Designing a minibinder for a bacterial copper chaperone

Our target is a copper chaperone from a Chloroflexota bacterium, or possibly one domain of it. Its site combines helical surfaces, neighbouring loops and an arginine on a strand.

Target sequence: MTMTKQTTLKVPAIHCSSCADTIRRTLEPMEGVESVEVDPESRTVDLKFEESEVTERQVRGKLEEIGFFPDE

Starting minibinder: SEAAVLATMAEIEDEYAAVLPLKLDNVIRADALKRERRRQGGGKDSMLGRMIRALQAENAELRKILKRLQGLYDEAERELARVRREAQQ

Computed backbone of the complex, before any changes:
């Protein structure tokens, strides 16, 4: 039985609405991603996703493709 | 001045708004071409492979611009914090 996982990624480059919008546009279409909440003040991305459909590694990889590098 | 620093930060945010969609569009286009290349069985030297590499090369250049903007924004944030601390006296 797969479970919804929630994680928070720290992304130092987030500082404005354009960053947040781009991250949402990038991640929300990914199959298995249930919600994406971006907080420019804390520079974090809160994700809820289905582990059977997508991995955190895949989400991090997609972010890096558009220029956002999460902290390890 | 605080107003001058805030104006600089707004200018940098406008540059982000111009660059980020271009980079995302190129990622979306490259992903679509990769799917089509897999359906056709074409290799990296195919026409689709060349188109993918061109989009990735453009994004490598856009990445340099974004790194520069991030550096400028970080400097502006430090300056804003300094100006605000001085104003609390």
């Amino acid at each position: 039985m797969t479970m919804t996982k929630q994680t928070t990624l720290k992304v130092p480059a987030i500082h404005c609405s354009s960053c947040a919008d781009t991250i949402r546009r990038t991640l929300e279409p990914m199959e298995g991603v249930e919600s994406v909440e971006v907080d420019p003040e804390s520079r974090t991305v809160d994700l809820k996703f289905e582990e059977s459909e997508v991995t955190e590694r895949q989400v991090r990889g997609k972010l890096e493709e558009i220029g956002f590098f999460p902290d390890e | 001045s605080e107003a001058a620093v805030l104006a600089t930060m707004a200018e940098i945010e406008d540059e982000y708004a111009a660059v980020l969609p271009l980079k995302l569009d190129n990622v979306i286009r490259a992903d679509a071409l990769k799917r089509e290349r897999r359906r056709q069985g074409g290799g990296k030297d195919s026409m689709l492979g060349r188109m993918i590499r061109a989009l990735q090369a453009e994004n490598a250049e856009l990445r340099k611009i974004l790194k520069r903007l991030q550096g400028l924004y970080d400097e502006a944030e430090r300056e804003l914090a300094r100006v605000r601390r001085e104003a609390q006296q």

Every structure and outcome here is computed, not measured in an assay. The binder meets the site with two helices, and each trial alters the current lead, initially the starting design.

Binder P21, in the first helix, has no steady target contact. What is your best estimate: does P21E strengthen, weaken or preserve binding? It weakens it greatly, by this estimate, so proline stays. The variant cannot be placed reliably on the target, and the contacts do not explain why.

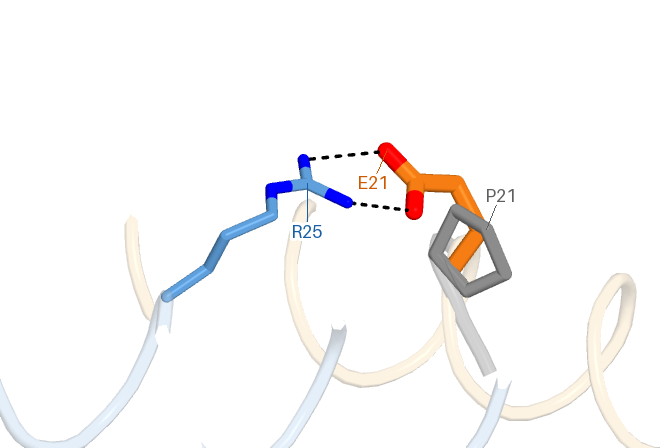
P21E near target R25, with the old side chain gray, the new one orange and target residues blue. In every panel, a dashed line is a polar contact in that particular model; a bond that most other predictions lack is treated as absent in the text.

Binder Y16, also in the first helix, lies against target H15 and hydrogen-bonds to it. Does Y16L affect binding? It seems to: predicted binding improves greatly, and this becomes the current lead. Leucine only grazes target C16, but binder R63, L66 and Q70 gain contacts with target F69, G67 and H15, respectively. Removing the bulky ring may let the second helix settle closer.

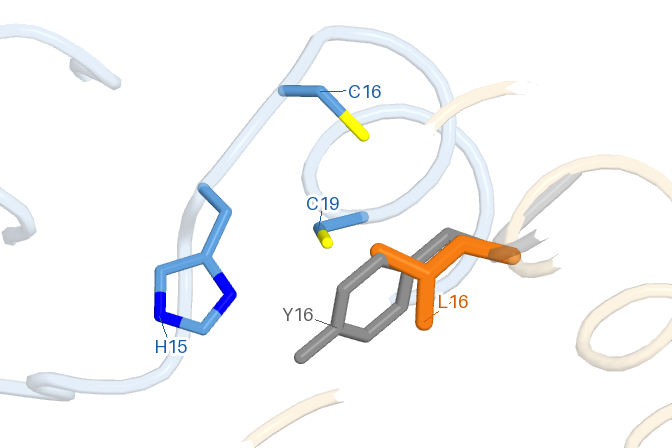
Y16L with target H15, C16 and C19.

In the second helix, binder Q70 touches target A13 and H15 and hydrogen-bonds to the G67 backbone, while binder G71 has no steady partner. Do Q70F and G71E together help or hurt? Neither, in the prediction, so both are dropped. Phenylalanine meets target A13, H15 and F68, the glutamate finds no partner, and binder L66 leaves target G67. New packing may offset what is lost.

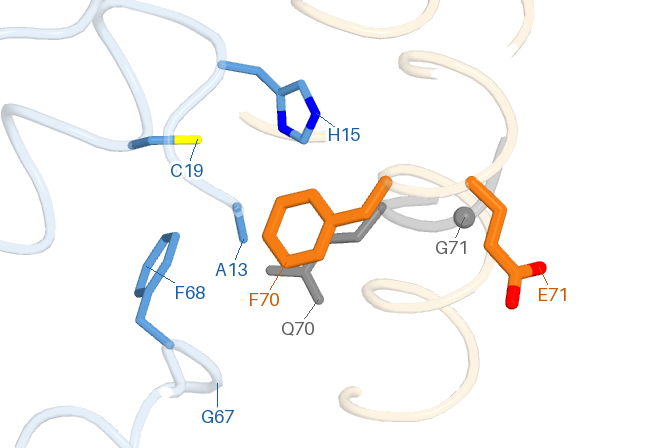
Q70F and G71E with target A13, H15, C19, G67 and F68.

Further along that helix, binder Y73 rests against target H15. Does the binder bind better with Y73P? No, it is predicted to bind worse, and tyrosine stays. Proline still touches target H15, but binder Q70 and D74 lose that histidine, with D74 pairing with target R43 instead. Proline probably distorts the helix that positions them.

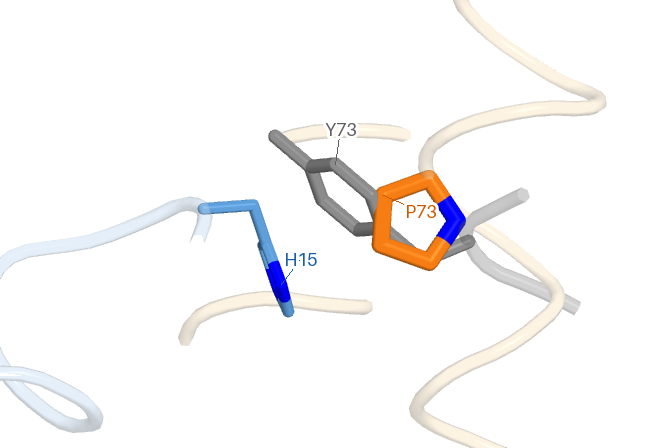
Y73P with target H15.

Binder L66, in the second helix, contacts target G67, and binder Y73 contacts target H15. Would you expect L66F with Y73I to strengthen, weaken or preserve binding? The pair weakens it, by this estimate, and is dropped. Phenylalanine reaches target G67 and F68, isoleucine keeps target H15, and binder E77 gains a hydrogen bond to that histidine. However, binder K23 and Q70 lose their bonds to the target backbone, and Q70 leaves target H15. These losses may outweigh the gains, though neither change can be singled out.

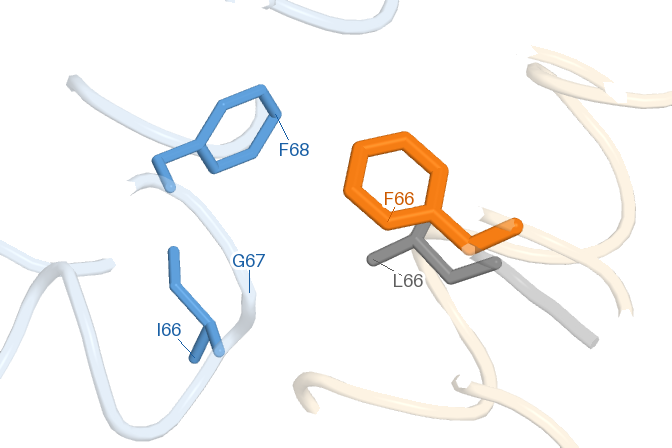
L66F with target I66, G67 and F68.

Binder R63, in the second helix, leans on target F69. Does R63L affect binding? It doesn't appear to in the prediction, so arginine stays. Leucine just brushes target G67, while binder K67 takes over the contact with target F69, which may compensate.

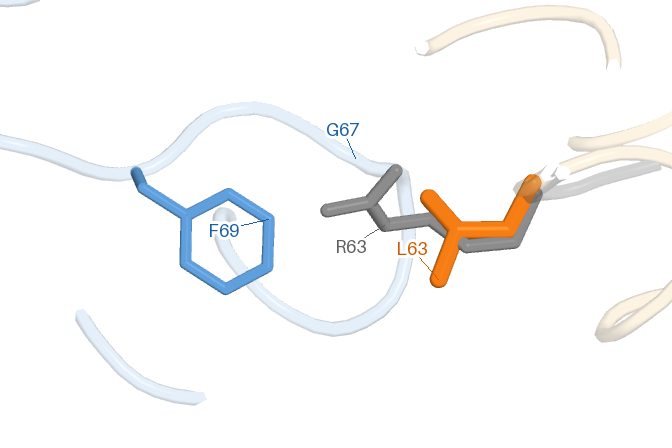
R63L with target G67 and F69.

Back in the first helix, binder L20 nestles among target S18, C19, T22 and F68, and binder V27 meets target E65. Do L20Y and V27A help or hurt? They hurt predicted binding badly and are discarded. Tyrosine loses target S18, and alanine scarcely reaches target E65. Binder E13, K23 and Q70 also lose contacts. An oversized ring may push the helix away, although the shorter alanine could contribute too.

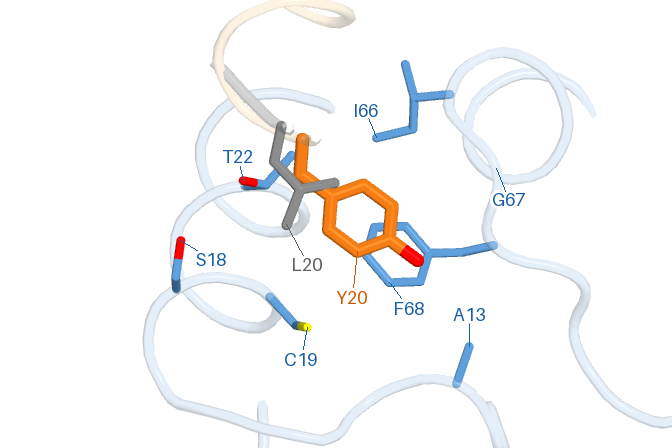
L20Y with target A13, S18, C19, T22, I66, G67 and F68.

Binder E61, in the second helix, makes no lasting target contact. Does the binder bind better with E61R? Yes, better, as computed, and this becomes the current lead. Arginine has no steady target partner either, so the contacts do not explain the gain. The charge reversal might act at a distance or within the binder.

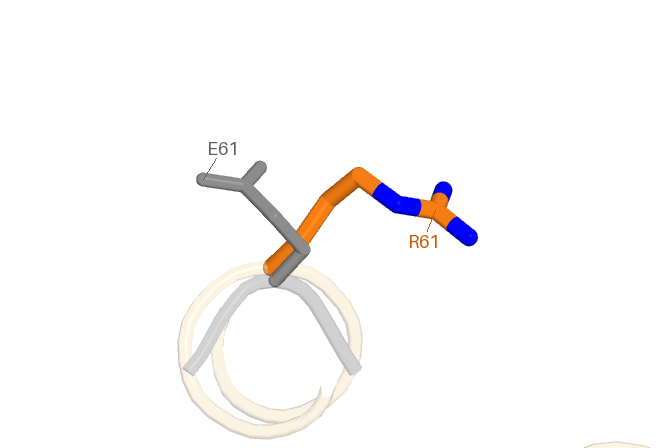
E61R, with no target residue close enough to draw.

Binder A17, in the first helix, grazes target S18, while binder D74, in the second, hydrogen-bonds to target H15. Do you estimate that A17T with D74H strengthens, weakens or preserves binding? The prediction is weaker binding, so neither is kept. Threonine gains a hydrogen bond to target S18, but the new histidine has no steady partner and binder Q70 leaves target H15. Losing the acidic group may be the cost, though this trial cannot separate the changes.

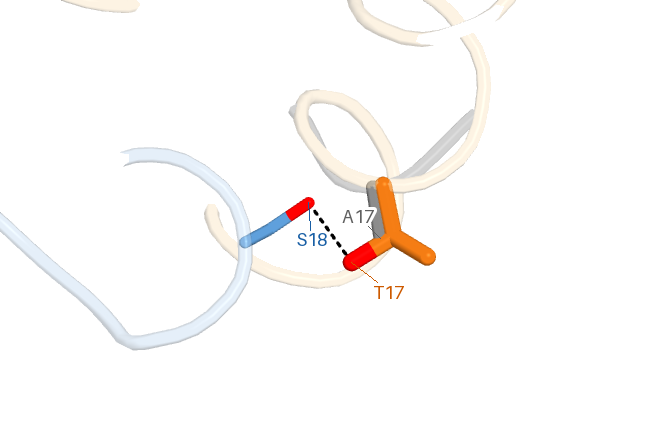
A17T with target S18.

Binder L16 now lightly contacts target C16 and C19. Does L16Y affect binding? It seems to: predicted binding weakens greatly, and leucine stays. No reliable bound arrangement emerges. This agrees with the earlier comparison of these residues and suggests that tyrosine is too bulky here.

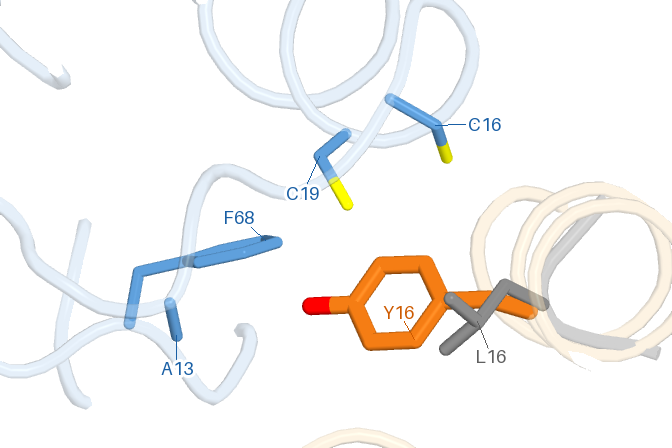
L16Y laid onto the earlier design's pose, with target A13, C16, C19 and F68.

In the first helix, binder L24 lies across target T22, R25 and T26. Binder D31 forms a salt bridge with target K62, close to the like charge of target E65. Do L24A and D31Y help or hurt? They hurt greatly in the prediction and are dropped. Alanine only skims the leucine's partners, and tyrosine hardly reaches target K62. Binder V27 gains target I66 and binder R35 pairs with target E31, but binder L66 and Q70 lose loop contacts. Reduced packing and the missing salt bridge are both plausible causes.

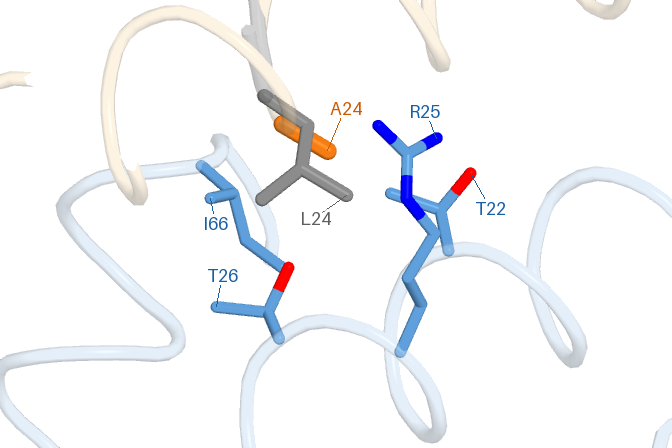
L24A with target T22, R25, T26 and I66.

Binder L24 still covers that patch, while binder Y73 touches target H15 and hydrogen-bonds to its backbone. Is binding better with L24E and Y73F? No, it is predicted to be far worse, and the current lead stands. There is no dependable placement to inspect. Burying a charge where leucine sat is probably costly, but the lost tyrosine hydroxyl may also matter.

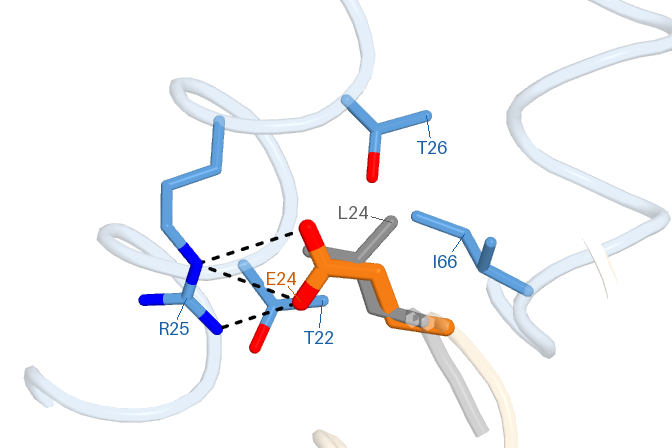
L24E with target T22, R25, T26 and I66.

Binder D74 hydrogen-bonds to target H15. What is your estimate for D74G: stronger, weaker or preserved binding? Weaker, by this estimate, so aspartate stays. Glycine makes no steady contact, and binder Q70 again loses target H15. An acidic side chain may help organize this region, and glycine may also loosen the helix.

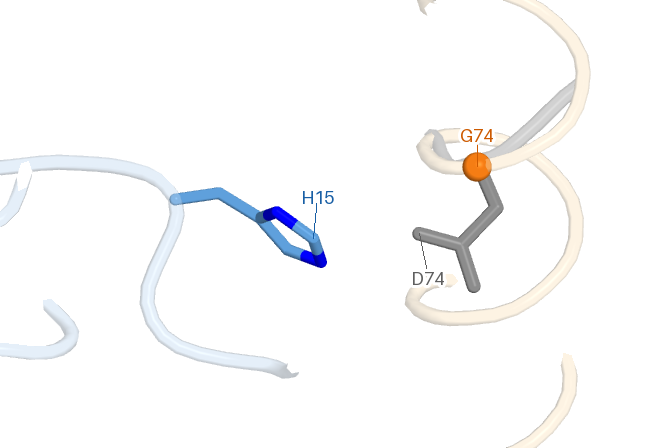
D74G with target H15.

Binder L20 sits among target S18, C19, T22 and F68. Does L20S affect binding? It seems to: modelled binding weakens sharply, and leucine stays. Serine retains only target T22, and a new salt bridge from binder D25 to target R25 does not make up the difference. A small polar residue probably leaves this largely nonpolar space unfilled.

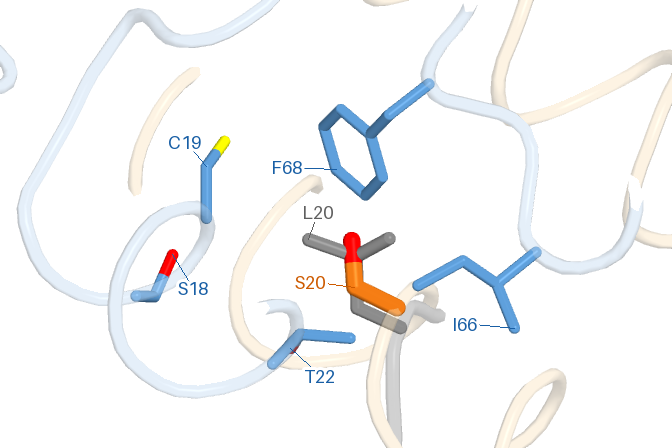
L20S with target S18, C19, T22, I66 and F68.

Binder K23, in the first helix, hydrogen-bonds to the backbone of target E65 and lies against target I66. Does K23R help or hurt? It hurts predicted binding greatly and is discarded. Arginine keeps the charge and the hydrogen bond but loses target I66. Binder L24 leaves target T26 and binder L66 leaves target G67, although binder D25 pairs with target R25. The broad arginine tip may disturb the close packing.

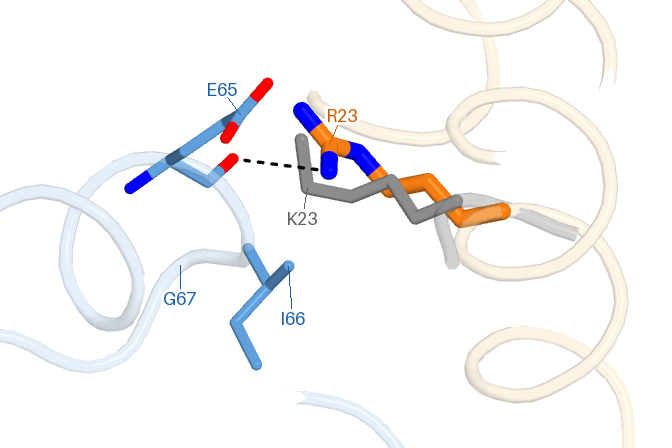
K23R with target E65, I66 and G67.

Binder L16 brushes target C16 and C19, and binder K23 engages target E65 and I66. Does the binder bind better with L16N and K23I? Yes, better, in the prediction, and both enter the current lead. Asparagine keeps the light cysteine contacts, and isoleucine rests against target I66. Binder R63 moves from target F69 to G67 and takes over the hydrogen bond to the target's E65 backbone. Isoleucine and arginine may thus share lysine's former work, though neither change can be credited alone.

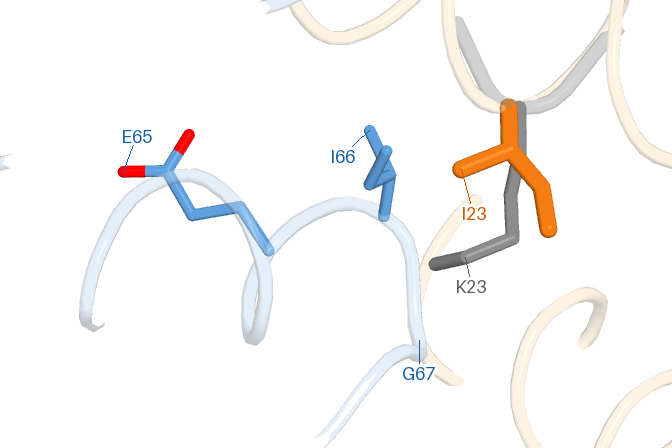
K23I with target E65, I66 and G67.

Binder D74 still hydrogen-bonds to target H15. Would you estimate that D74E strengthens, weakens or preserves binding? It preserves it, by this estimate, and aspartate stays. Glutamate only grazes target H15, which suggests that the negative charge matters more than that particular hydrogen bond.

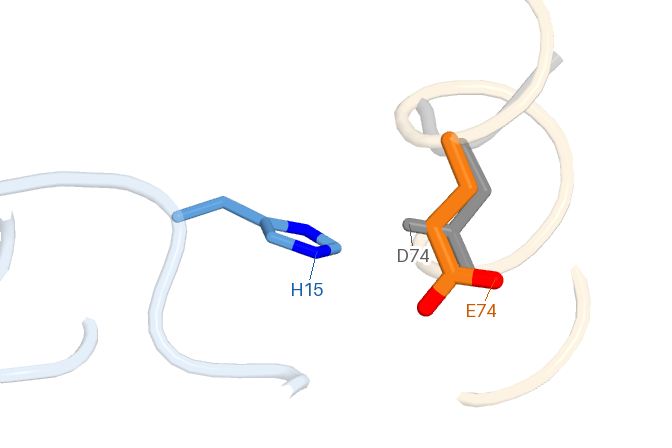
D74E with target H15.

The best design overall carries Y16N, K23I and E61R relative to the start. It is predicted to bind far better, and its interface is modelled with confidence.

Final sequence: SEAAVLATMAEIEDENAAVLPLILDNVIRADALKRERRRQGGGKDSMLGRMIRALQAENARLRKILKRLQGLYDEAERELARVRREAQQ

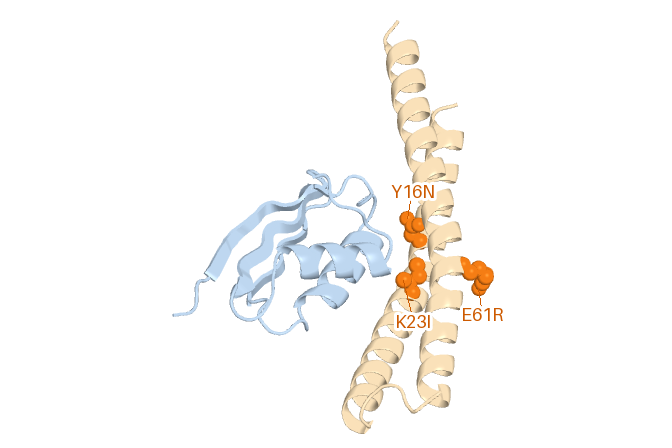
The final complex, with the target pale blue, the binder pale orange and side chains that differ from the start as orange spheres.

So what does this target want from a binder? Along the first helix, the predictions favor aliphatic packing: L20 against target S18, C19, T22 and F68, L24 across target T22, R25 and T26, and I23 against target I66. Binder position 16 suits something smaller than tyrosine, either leucine or, alongside I23, asparagine. Flanking these, binder E13 touches target C16 and binder D31 pairs with target K62, though neither is tested alone.

Along the second helix, the favored design holds the target's loops, with R63 and L66 at target G67, and Q70, Y73 and an acidic residue at 74 around target H15. Binder E77 adds an untested salt bridge to target R43, and arginine is preferred to glutamate at binder position 61.

The predictions argue against glutamate at binder position 21, serine at 20, arginine at 23, proline at 73 and glycine at 74. With less certainty, because those changes come in pairs, they also discourage a large ring at 20 and a small or charged residue at 24.